Designing a minibinder against Blumeria CSEP0067

An arginine lends its charged tip to a set of strands that also carry phenylalanine, valine, leucine and isoleucine. These strands and their neighbouring loops form the site on our target, CSEP0067, a putative effector protein from Blumeria.

Target sequence: MRFYTVALLLQSVSFSVANLAHYQLSDIQDSQKRFSCYDQIFDYNGLRDDQQNAYARLRQDLLSEITIPEIEAKLGNLRYGSKVMYKSSVPNSRYYQFSTEGDGDSNYFYTYILIIDSHGHISAVLGRITTVQSVAPSLRISETFCTII

Starting minibinder: MPYASLEERYLAFFELLSRIFEENAGRDDVEEIVELNRDEIEAFKRANPDLELGLGFIKFLWRHYRAQQ

This is the structural model for those sequences.
Amino acid sequence: MRFYTVALLLQSVSFSVANLAHYQLSDIQDSQKRFSCYDQIFDYNGLRDDQQNAYARLRQDLLSEITIPEIEAKLGNLRYGSKVMYKSSVPNSRYYQFSTEGDGDSNYFYTYILIIDSHGHISAVLGRITTVQSVAPSLRISETFCTII
Amino acid sequence: MPYASLEERYLAFFELLSRIFEENAGRDDVEEIVELNRDEIEAFKRANPDLELGLGFIKFLWRHYRAQQ
Repeated sequence: MRFYTVALLLQSVSFSVANLAHYQLSDIQDSQKRFSCYDQIFDYNGLRDDQQNAYARLRQDLLSEITIPEIEAKLGNLRYGSKVMYKSSVPNSRYYQFSTEGDGDSNYFYTYILIIDSHGHISAVLGRITTVQSVAPSLRISETFCTII
Repeated sequence: MPYASLEERYLAFFELLSRIFEENAGRDDVEEIVELNRDEIEAFKRANPDLELGLGFIKFLWRHYRAQQ
């Protein structure tokens, strides 16, 4: 009994360790950033309007902050060595989320959440899939970070 | 604000829309339904500014609602 308790506590402590650093790259110019989201590639040409809109809203204090612990909670089943986020070059930067207008097919609705730093630089892209379960009303939400490529 | 999960808030929106769709069962134009119920829909969107609850998502939910009828 005590032996199991110690093992469980060690596992719990391991789950509380911050993991974001393993998934980050040093920041680069937004124009050089590329992300893969559900096998679709987004480069800056595809993200530019959303980034400009997100930063305009940030300057009006109209975006929700996403904290580092909230980001870490979304790191899920990423493979070791996957890179999903650019570390902001802004000292002590906060991060903000901007939901893009989504799109869907008959089964899935795709929403992309742009995460920007305090200066509006693109830090990450979070993909969200919404599905309606056959027993309505019932929804399943799946989120995963897009990978940096 | 640690209360409703992401899934719970999306489900609440789908439940709201399902009631609106039922009240408008004689209509086939989802954009008309949304316009007639704009105040209630916009109130939900303002309460959940981090969720993308635009017309595209409403149309997606409308298709599923109709398929279940």

All structures and binding effects here are computed, and only experiments could confirm them.

The binder has 69 residues, so any higher number belongs to the target. Its first helix lies against that arginine, Arg128, and against Leu139 and Ile141. A binder loop meets Ser99 and Glu101, and the third helix covers Phe109 and Val132. Each step changes the running best, initially the starting design, and is compared with it.

1. Problem: What does p.Tyr10Phe do in the first helix? Solution: Predicted binding is about the same. Tyrosine packs against target Arg128 and Ile141 and hydrogen bonds to the arginine. Phenylalanine keeps the packing without the bond, suggesting that the hydroxyl contributes little. Tyr10 stays.

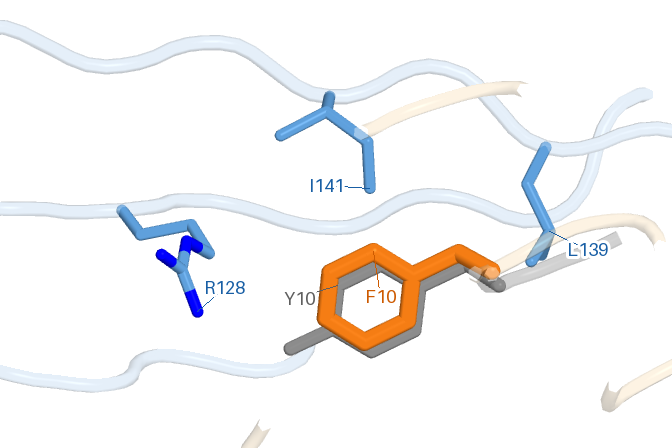
Close-up of p.Tyr10Phe, with the old side chain gray, the new one orange, and target Arg128, Leu139 and Ile141 blue. Here and below, any dashes link polar atoms that lie close in one sampled model; some don't hold up in repeat predictions, and the text doesn't count them.

2. Problem: How does p.Leu6Ile + p.Glu15Asp + p.Leu61Phe fare? Solution: It is predicted to destabilize the complex and is dropped. Beforehand, binder Leu6 rests against target Arg128, Ile141 and Glu143, Glu15 has no steady partner, and Leu61, in the third helix, grazes Val132 and Leu139. The variant cannot be placed reliably, and no single change can be blamed.

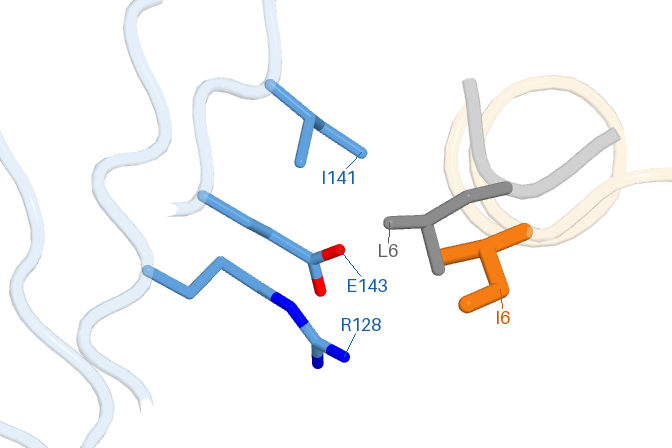
The p.Leu6Ile change beside target Arg128, Ile141 and Glu143.

3. Problem: What about p.Leu6Arg alone? Solution: Predicted binding is weaker, so leucine stays. The new contacts are uncertain, but exchanging a compact hydrophobic group for a long, positive one may spoil packing against target Ile141 and repel Arg128.

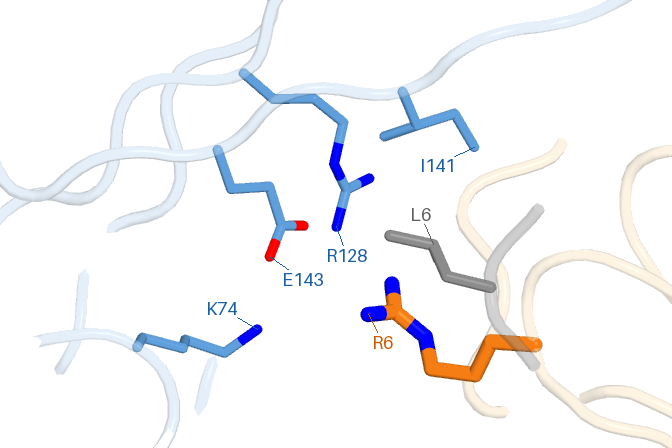
Target Lys74, Arg128, Ile141 and Glu143 around p.Leu6Arg.

4. Problem: What follows from p.Leu11Arg, further along the first helix? Solution: Predicted binding is essentially unchanged, and the change is not kept. Leucine leans on target Pro137, whereas arginine only brushes Pro137 and Leu139. Binder Arg63 also loses its hydrogen bond to the Asp105 backbone. Neither original contact appears decisive.

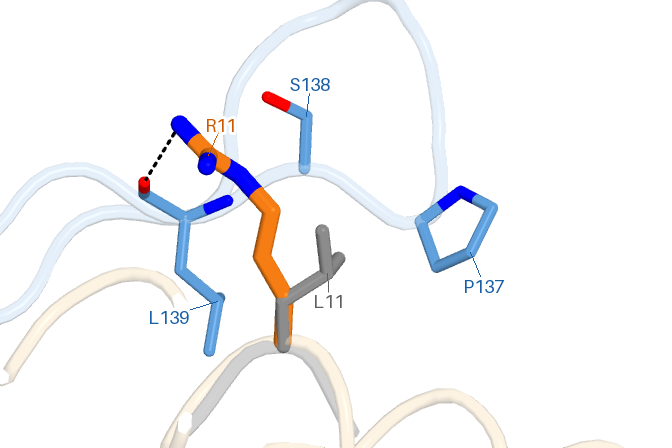
The p.Leu11Arg change near target Pro137, Ser138 and Leu139.

5. Problem: Does removing a charge with p.Glu15Gln matter? Solution: The predicted effect is neutral, leaving the running best in place. Neither side chain holds a steady contact with the target, which probably explains why.

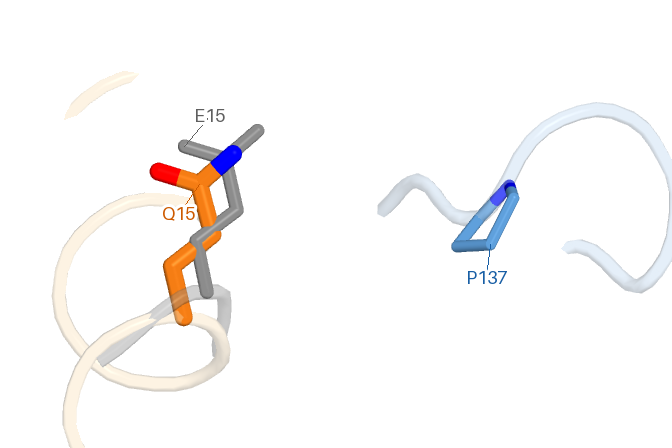
The p.Glu15Gln change with target Pro137.

6. Problem: What happens with p.Glu7Ala + p.Asp50Ser + p.Arg63Gln? Solution: Predicted binding is far weaker, and the set is discarded. In the running best, binder Glu7 and Arg63 hydrogen bond to the target backbone at Ile141 and Asp105, respectively, while the backbone of Asp50 bonds to Ser99. Disturbing all these regions together may be costly, but the variant has no dependable pose to show how.

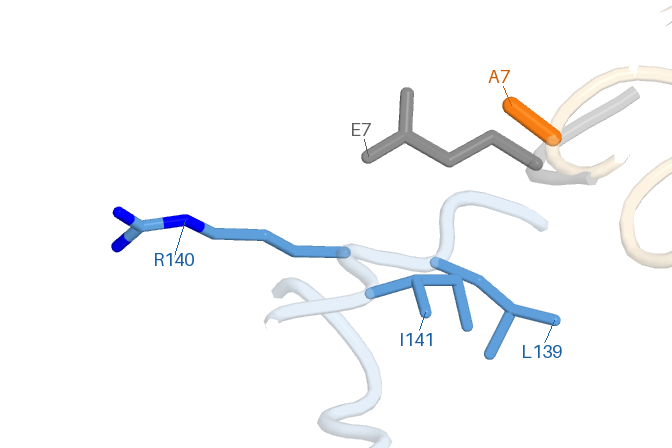
The p.Glu7Ala change near target Leu139, Arg140 and Ile141, with the variant laid onto the earlier pose.

7. Problem: How does the third helix respond to p.Phe60Met? Solution: The change is predicted to destabilize the complex, so phenylalanine remains. Its ring lies against target Asn107, Tyr108, Phe109 and Val132. Methionine's placement is uncertain, but a slender, flexible chain plausibly covers this patch less well.

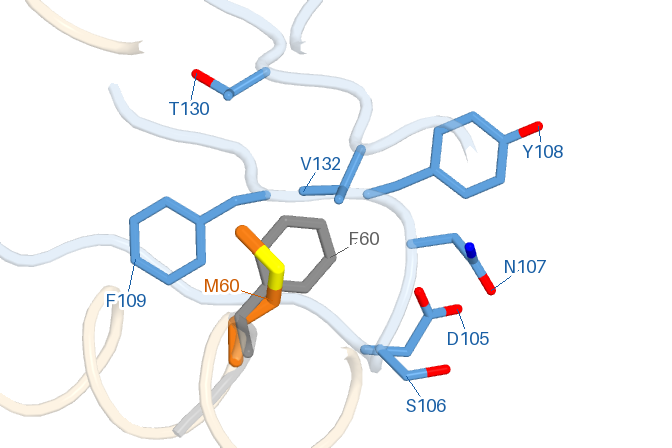
The p.Phe60Met change among target Asn107, Tyr108, Phe109 and Val132.

8. Problem: Where does p.Leu6Ala + p.Glu7Tyr + p.Asp50Thr lead? Solution: Weaker binding is predicted, and none is kept. Alanine shortens a side chain that met target Arg128, Ile141 and Glu143, tyrosine replaces the acid bonded to the Ile141 backbone, and threonine alters the loop beside Ser99. With the variant's pose unresolved, contacts cannot tell us which matters.

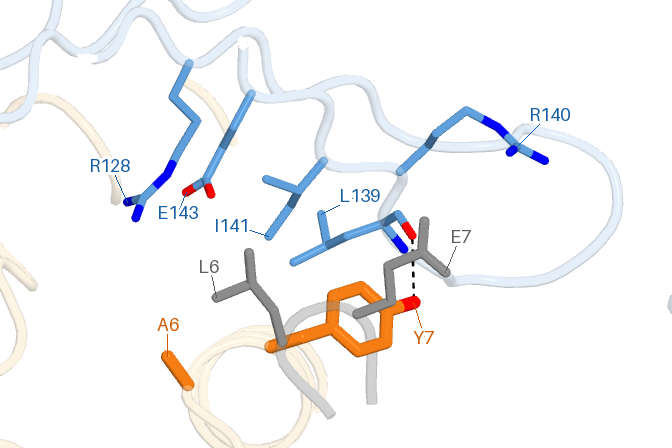
The p.Leu6Ala + p.Glu7Tyr changes beside target Arg128, Arg140, Ile141 and Glu143.

9. Problem: What is the effect of p.Leu6Glu + p.Glu15Ala + p.Gln68Ala? Solution: The combination is predicted to destabilize the complex and is set aside. Binder Glu15 has no lasting contact and Gln68 only skims target Val132 and Gln133, so suspicion falls on replacing Leu6 with an acid near Glu143. That remains a guess, since the changes come together and yield no reliable pose.

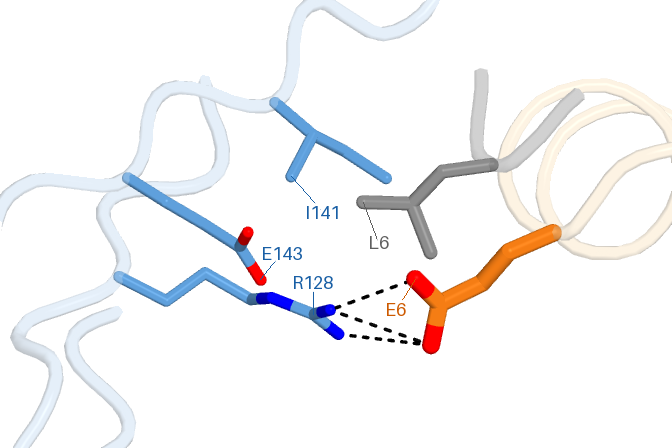
Target Arg128, Ile141 and Glu143 around p.Leu6Glu.

10. Problem: What does p.Leu11Asn do? Solution: Predicted binding is far stronger, and this becomes the running best. Where leucine rested on target Pro137, asparagine hydrogen bonds to the backbone of Ser138 and Leu139 and packs against Leu139. Its short amide seems well matched to the exposed backbone of this strand. Elsewhere, binder Glu7 gains contact with Arg140, Leu61 settles against Leu139, and Phe14 trades Val132 for Ser138.

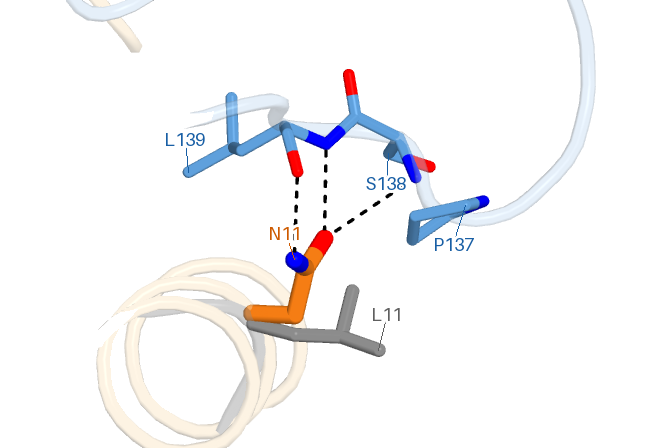
The p.Leu11Asn change beside target Pro137, Ser138 and Leu139.

11. Problem: How does p.Asn11His + p.Phe57Asn + p.Phe60Gln compare? Solution: It is predicted to destabilize the complex greatly and is not adopted. Besides replacing the backbone-binding asparagine, it removes the Phe57 ring from target Phe109 and Thr130, and the Phe60 ring from the adjoining patch. Polar amides probably suit that surface poorly, though the pose is uncertain and the effects cannot be separated.

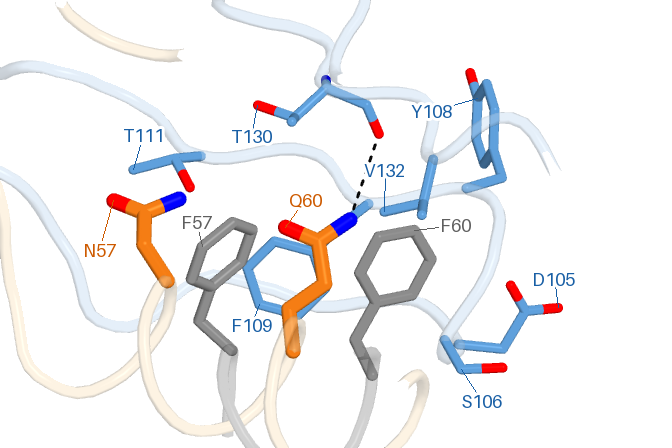
The p.Phe57Asn + p.Phe60Gln changes near target Tyr108, Phe109, Thr130 and Val132.

12. Problem: What comes of p.Phe60Trp? Solution: It is predicted to stabilize the complex and joins the running best. Tryptophan keeps contact with target Tyr108, Phe109 and Val132, gives up Asn107, and reaches Gly104, Thr130 and Thr131. It also hydrogen bonds to the Asp105 backbone. A broader ring bearing an NH donor appears to fit better, even though binder Asn11 now touches Ser138 without bonding to it.

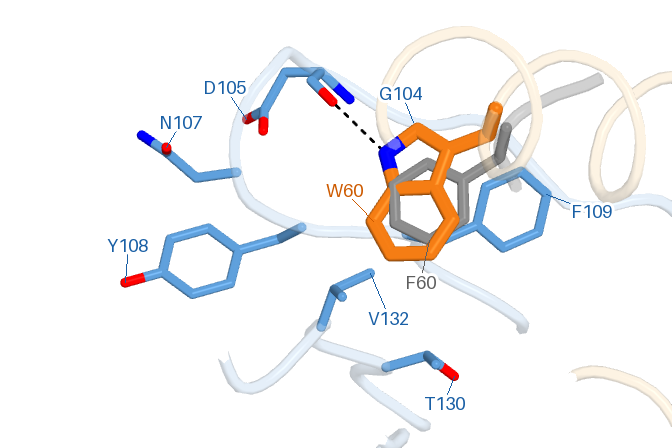
The p.Phe60Trp change among target Gly104, Asp105, Tyr108, Phe109 and Val132.

13. Problem: How does the longer amide of p.Asn11Gln perform? Solution: Predicted binding is weaker, so asparagine stays. Glutamine preserves the contact with target Ser138 and the bond to the Leu139 backbone, but no longer packs against Leu139. The extra methylene may make the fit less snug.

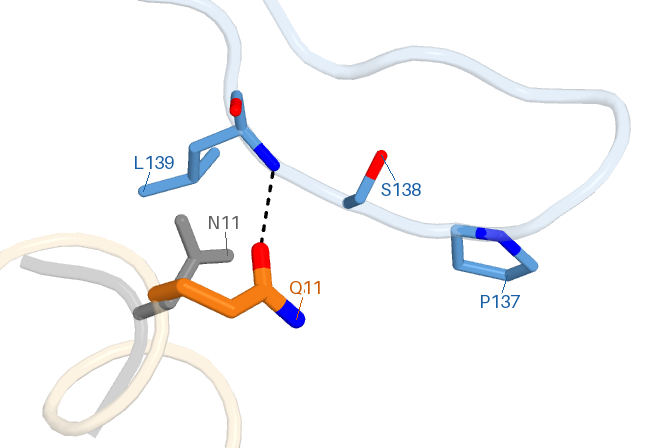
Target Pro137, Ser138 and Leu139 around p.Asn11Gln.

14. Problem: What results from p.Lys45Gln + p.Glu52Pro + p.Gly56Pro? Solution: Stronger binding is predicted, and all three enter the running best. In the binder loop, Glu52 touched only target Glu101, while Pro52 also meets Ser99 and Thr111. In the third helix, Gly56 hardly reached Phe109, while Pro56 sits against it and Glu101. Position 45, in the second helix, has no steady contact either way. Added packing, a stiffer backbone and one less acid near Glu101 could each help, but this step isolates none.

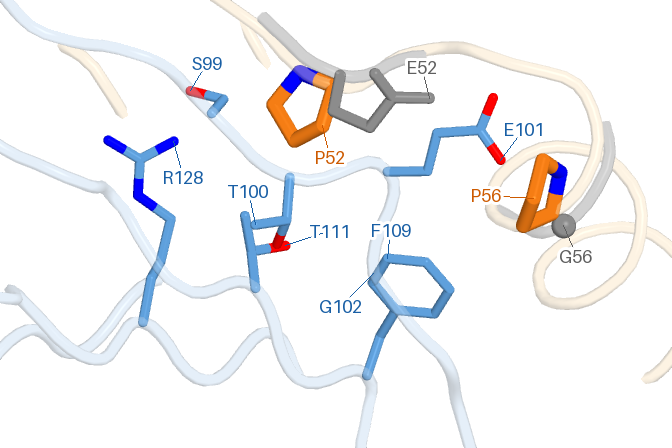
The p.Glu52Pro + p.Gly56Pro changes beside target Ser99, Glu101, Phe109 and Thr111.

15. Problem: What does p.Pro52Leu do to the loop? Solution: It is predicted to destabilize the complex, and proline is retained. Leucine touches target Ser99 but leaves Glu101 and Thr111, and the backbone of binder Asp50 loses its bond to Ser99. Proline's ring may hold the loop in a suitable shape.

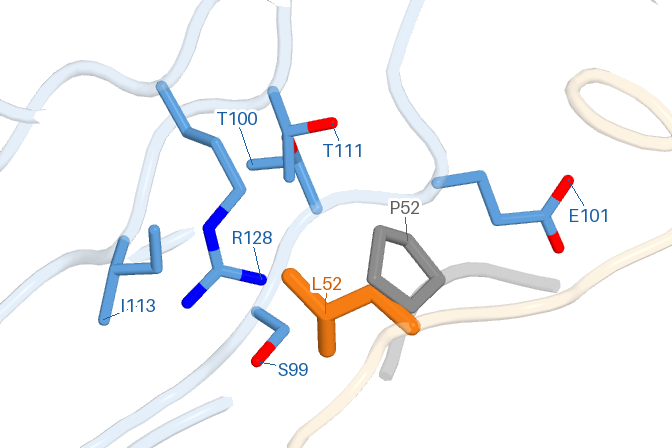
The p.Pro52Leu change near target Ser99, Glu101 and Thr111.

16. Problem: What if p.Glu7Asp shortens an acid in the first helix? Solution: Predicted binding stays about level, and Glu7 remains. Glutamate lies against target Arg140 and Ile141 and bonds to the latter's backbone, whereas aspartate scarcely reaches the strand. The contacts do not explain why this costs so little.

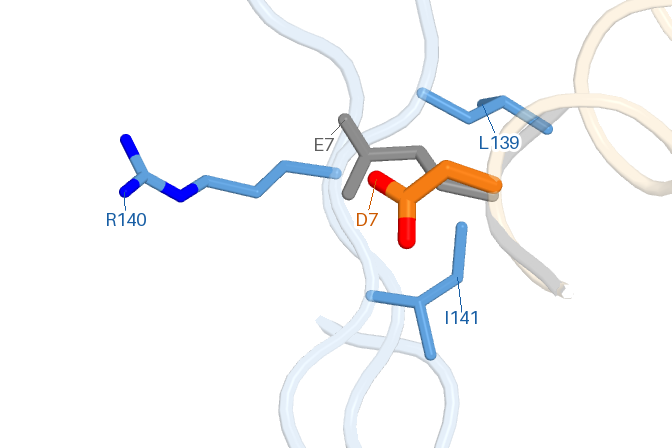
The p.Glu7Asp change beside target Leu139, Arg140 and Ile141.

17. Problem: How does p.Pro52Ile turn out? Solution: Predicted binding is weaker, so proline stays. Isoleucine keeps proline's partners and adds target Ile113, but the backbone bond of binder Asp50 switches from Ser99 to Arg128. Together with the leucine result, this suggests that loop geometry matters more than hydrophobic bulk.

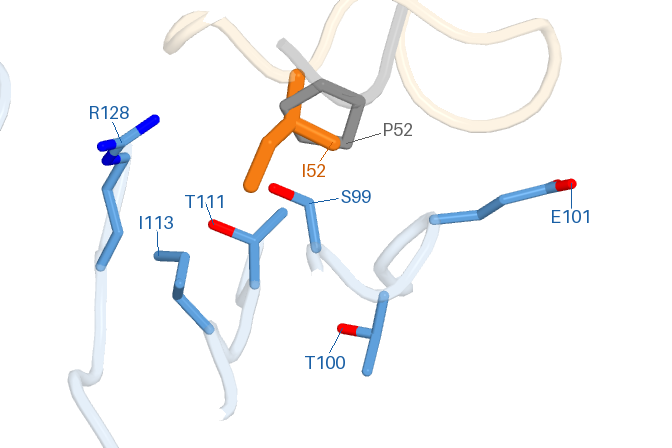
Target Ser99, Thr111, Ile113 and Arg128 around p.Pro52Ile.

18. Problem: What is the consequence of p.Tyr10Gly? Solution: The change is predicted to destabilize the complex and is left out. Tyrosine bonded to target Arg128 and covered it, Leu139 and Ile141, while glycine only grazes the last two. The binder loop also loses contacts with Ser99 and Glu101. Since phenylalanine was tolerated earlier, the ring is probably what counts, although glycine may also loosen the helix.

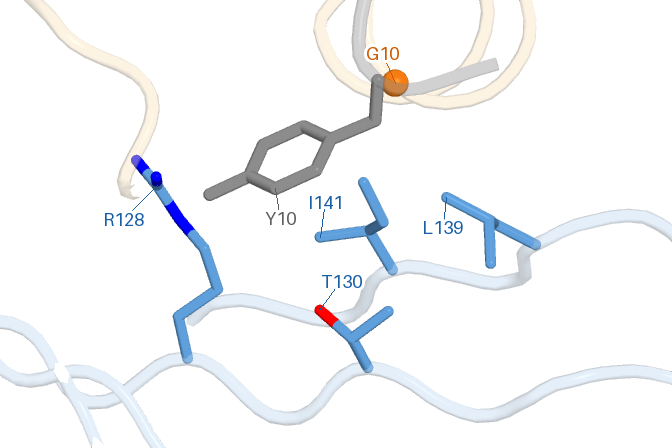
The p.Tyr10Gly change near target Arg128, Thr130, Leu139 and Ile141.

19. Problem: What does p.Leu6Tyr + p.Asn11Thr + p.Trp60Asp bring? Solution: Far weaker binding is predicted, and the running best stands. The binder shifts, and Tyr6 bonds to target Lys74 and Glu143 without leucine's packing against Arg128 and Ile141. Thr11 lacks asparagine's bond to the Leu139 backbone. Asp60 touches Phe109 and bonds to the Gly102 backbone, but abandons most of tryptophan's patch and sits near the like-charged Glu101. Any of these could contribute.

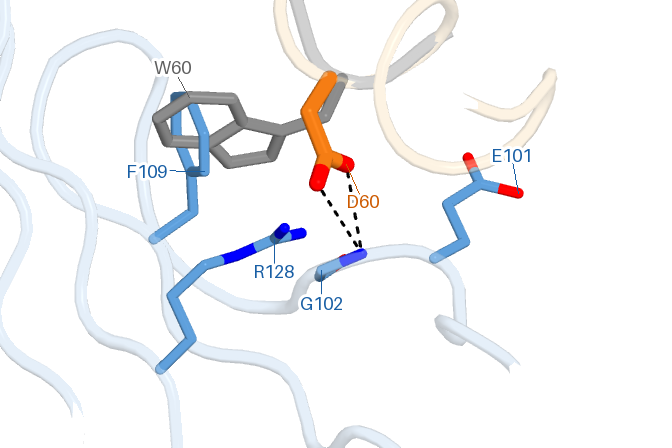
The p.Trp60Asp change near target Glu101, Gly102 and Phe109, with the old binder laid onto the new pose.

The best design overall comes from step 14 and carries p.Leu11Asn + p.Lys45Gln + p.Glu52Pro + p.Gly56Pro + p.Phe60Trp. Its interface is modelled with confidence, and its predicted binding is far stronger than that of the starting design.

Final sequence: MPYASLEERYNAFFELLSRIFEENAGRDDVEEIVELNRDEIEAFQRANPDLPLGLPFIKWLWRHYRAQQ

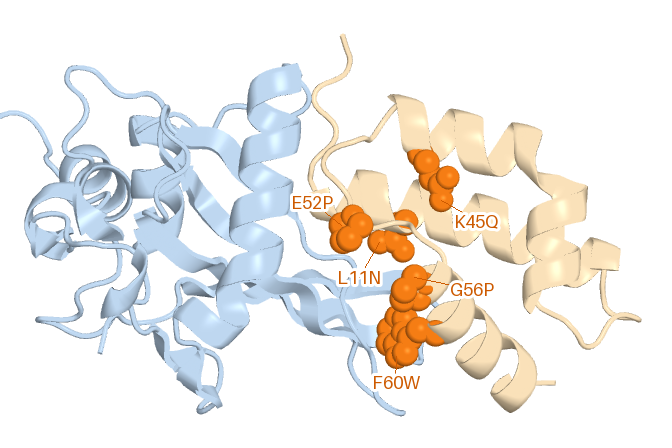
The whole final complex, with the target pale blue, the binder pale orange, and side chains that differ from the start as orange spheres.

So what does this target want from a binder? Along its Ser138 to Ile141 strand, the predictions favor a short amide, asparagine, at binder position 11 to bond with the backbone, supported by an aromatic ring at 10 and leucine at 6. Over target Tyr108, Phe109 and Val132 they favor a large aromatic at 60, with tryptophan the best of those tried. Near Ser99 and Glu101 they favor proline at 52, in a design that also has proline at 56. Binder Phe14, Phe57, Leu61 and His64 add contacts, though none is tested alone, while positions 7 and 15 tolerate a conservative change.

The predictions argue against arginine at 6, glycine at 10, a longer amide in place of Asn11, branched hydrophobic side chains in place of Pro52, and methionine at 60. Less directly, through combined changes, they also discourage replacing the rings at 57 and 60 with small polar or acidic side chains.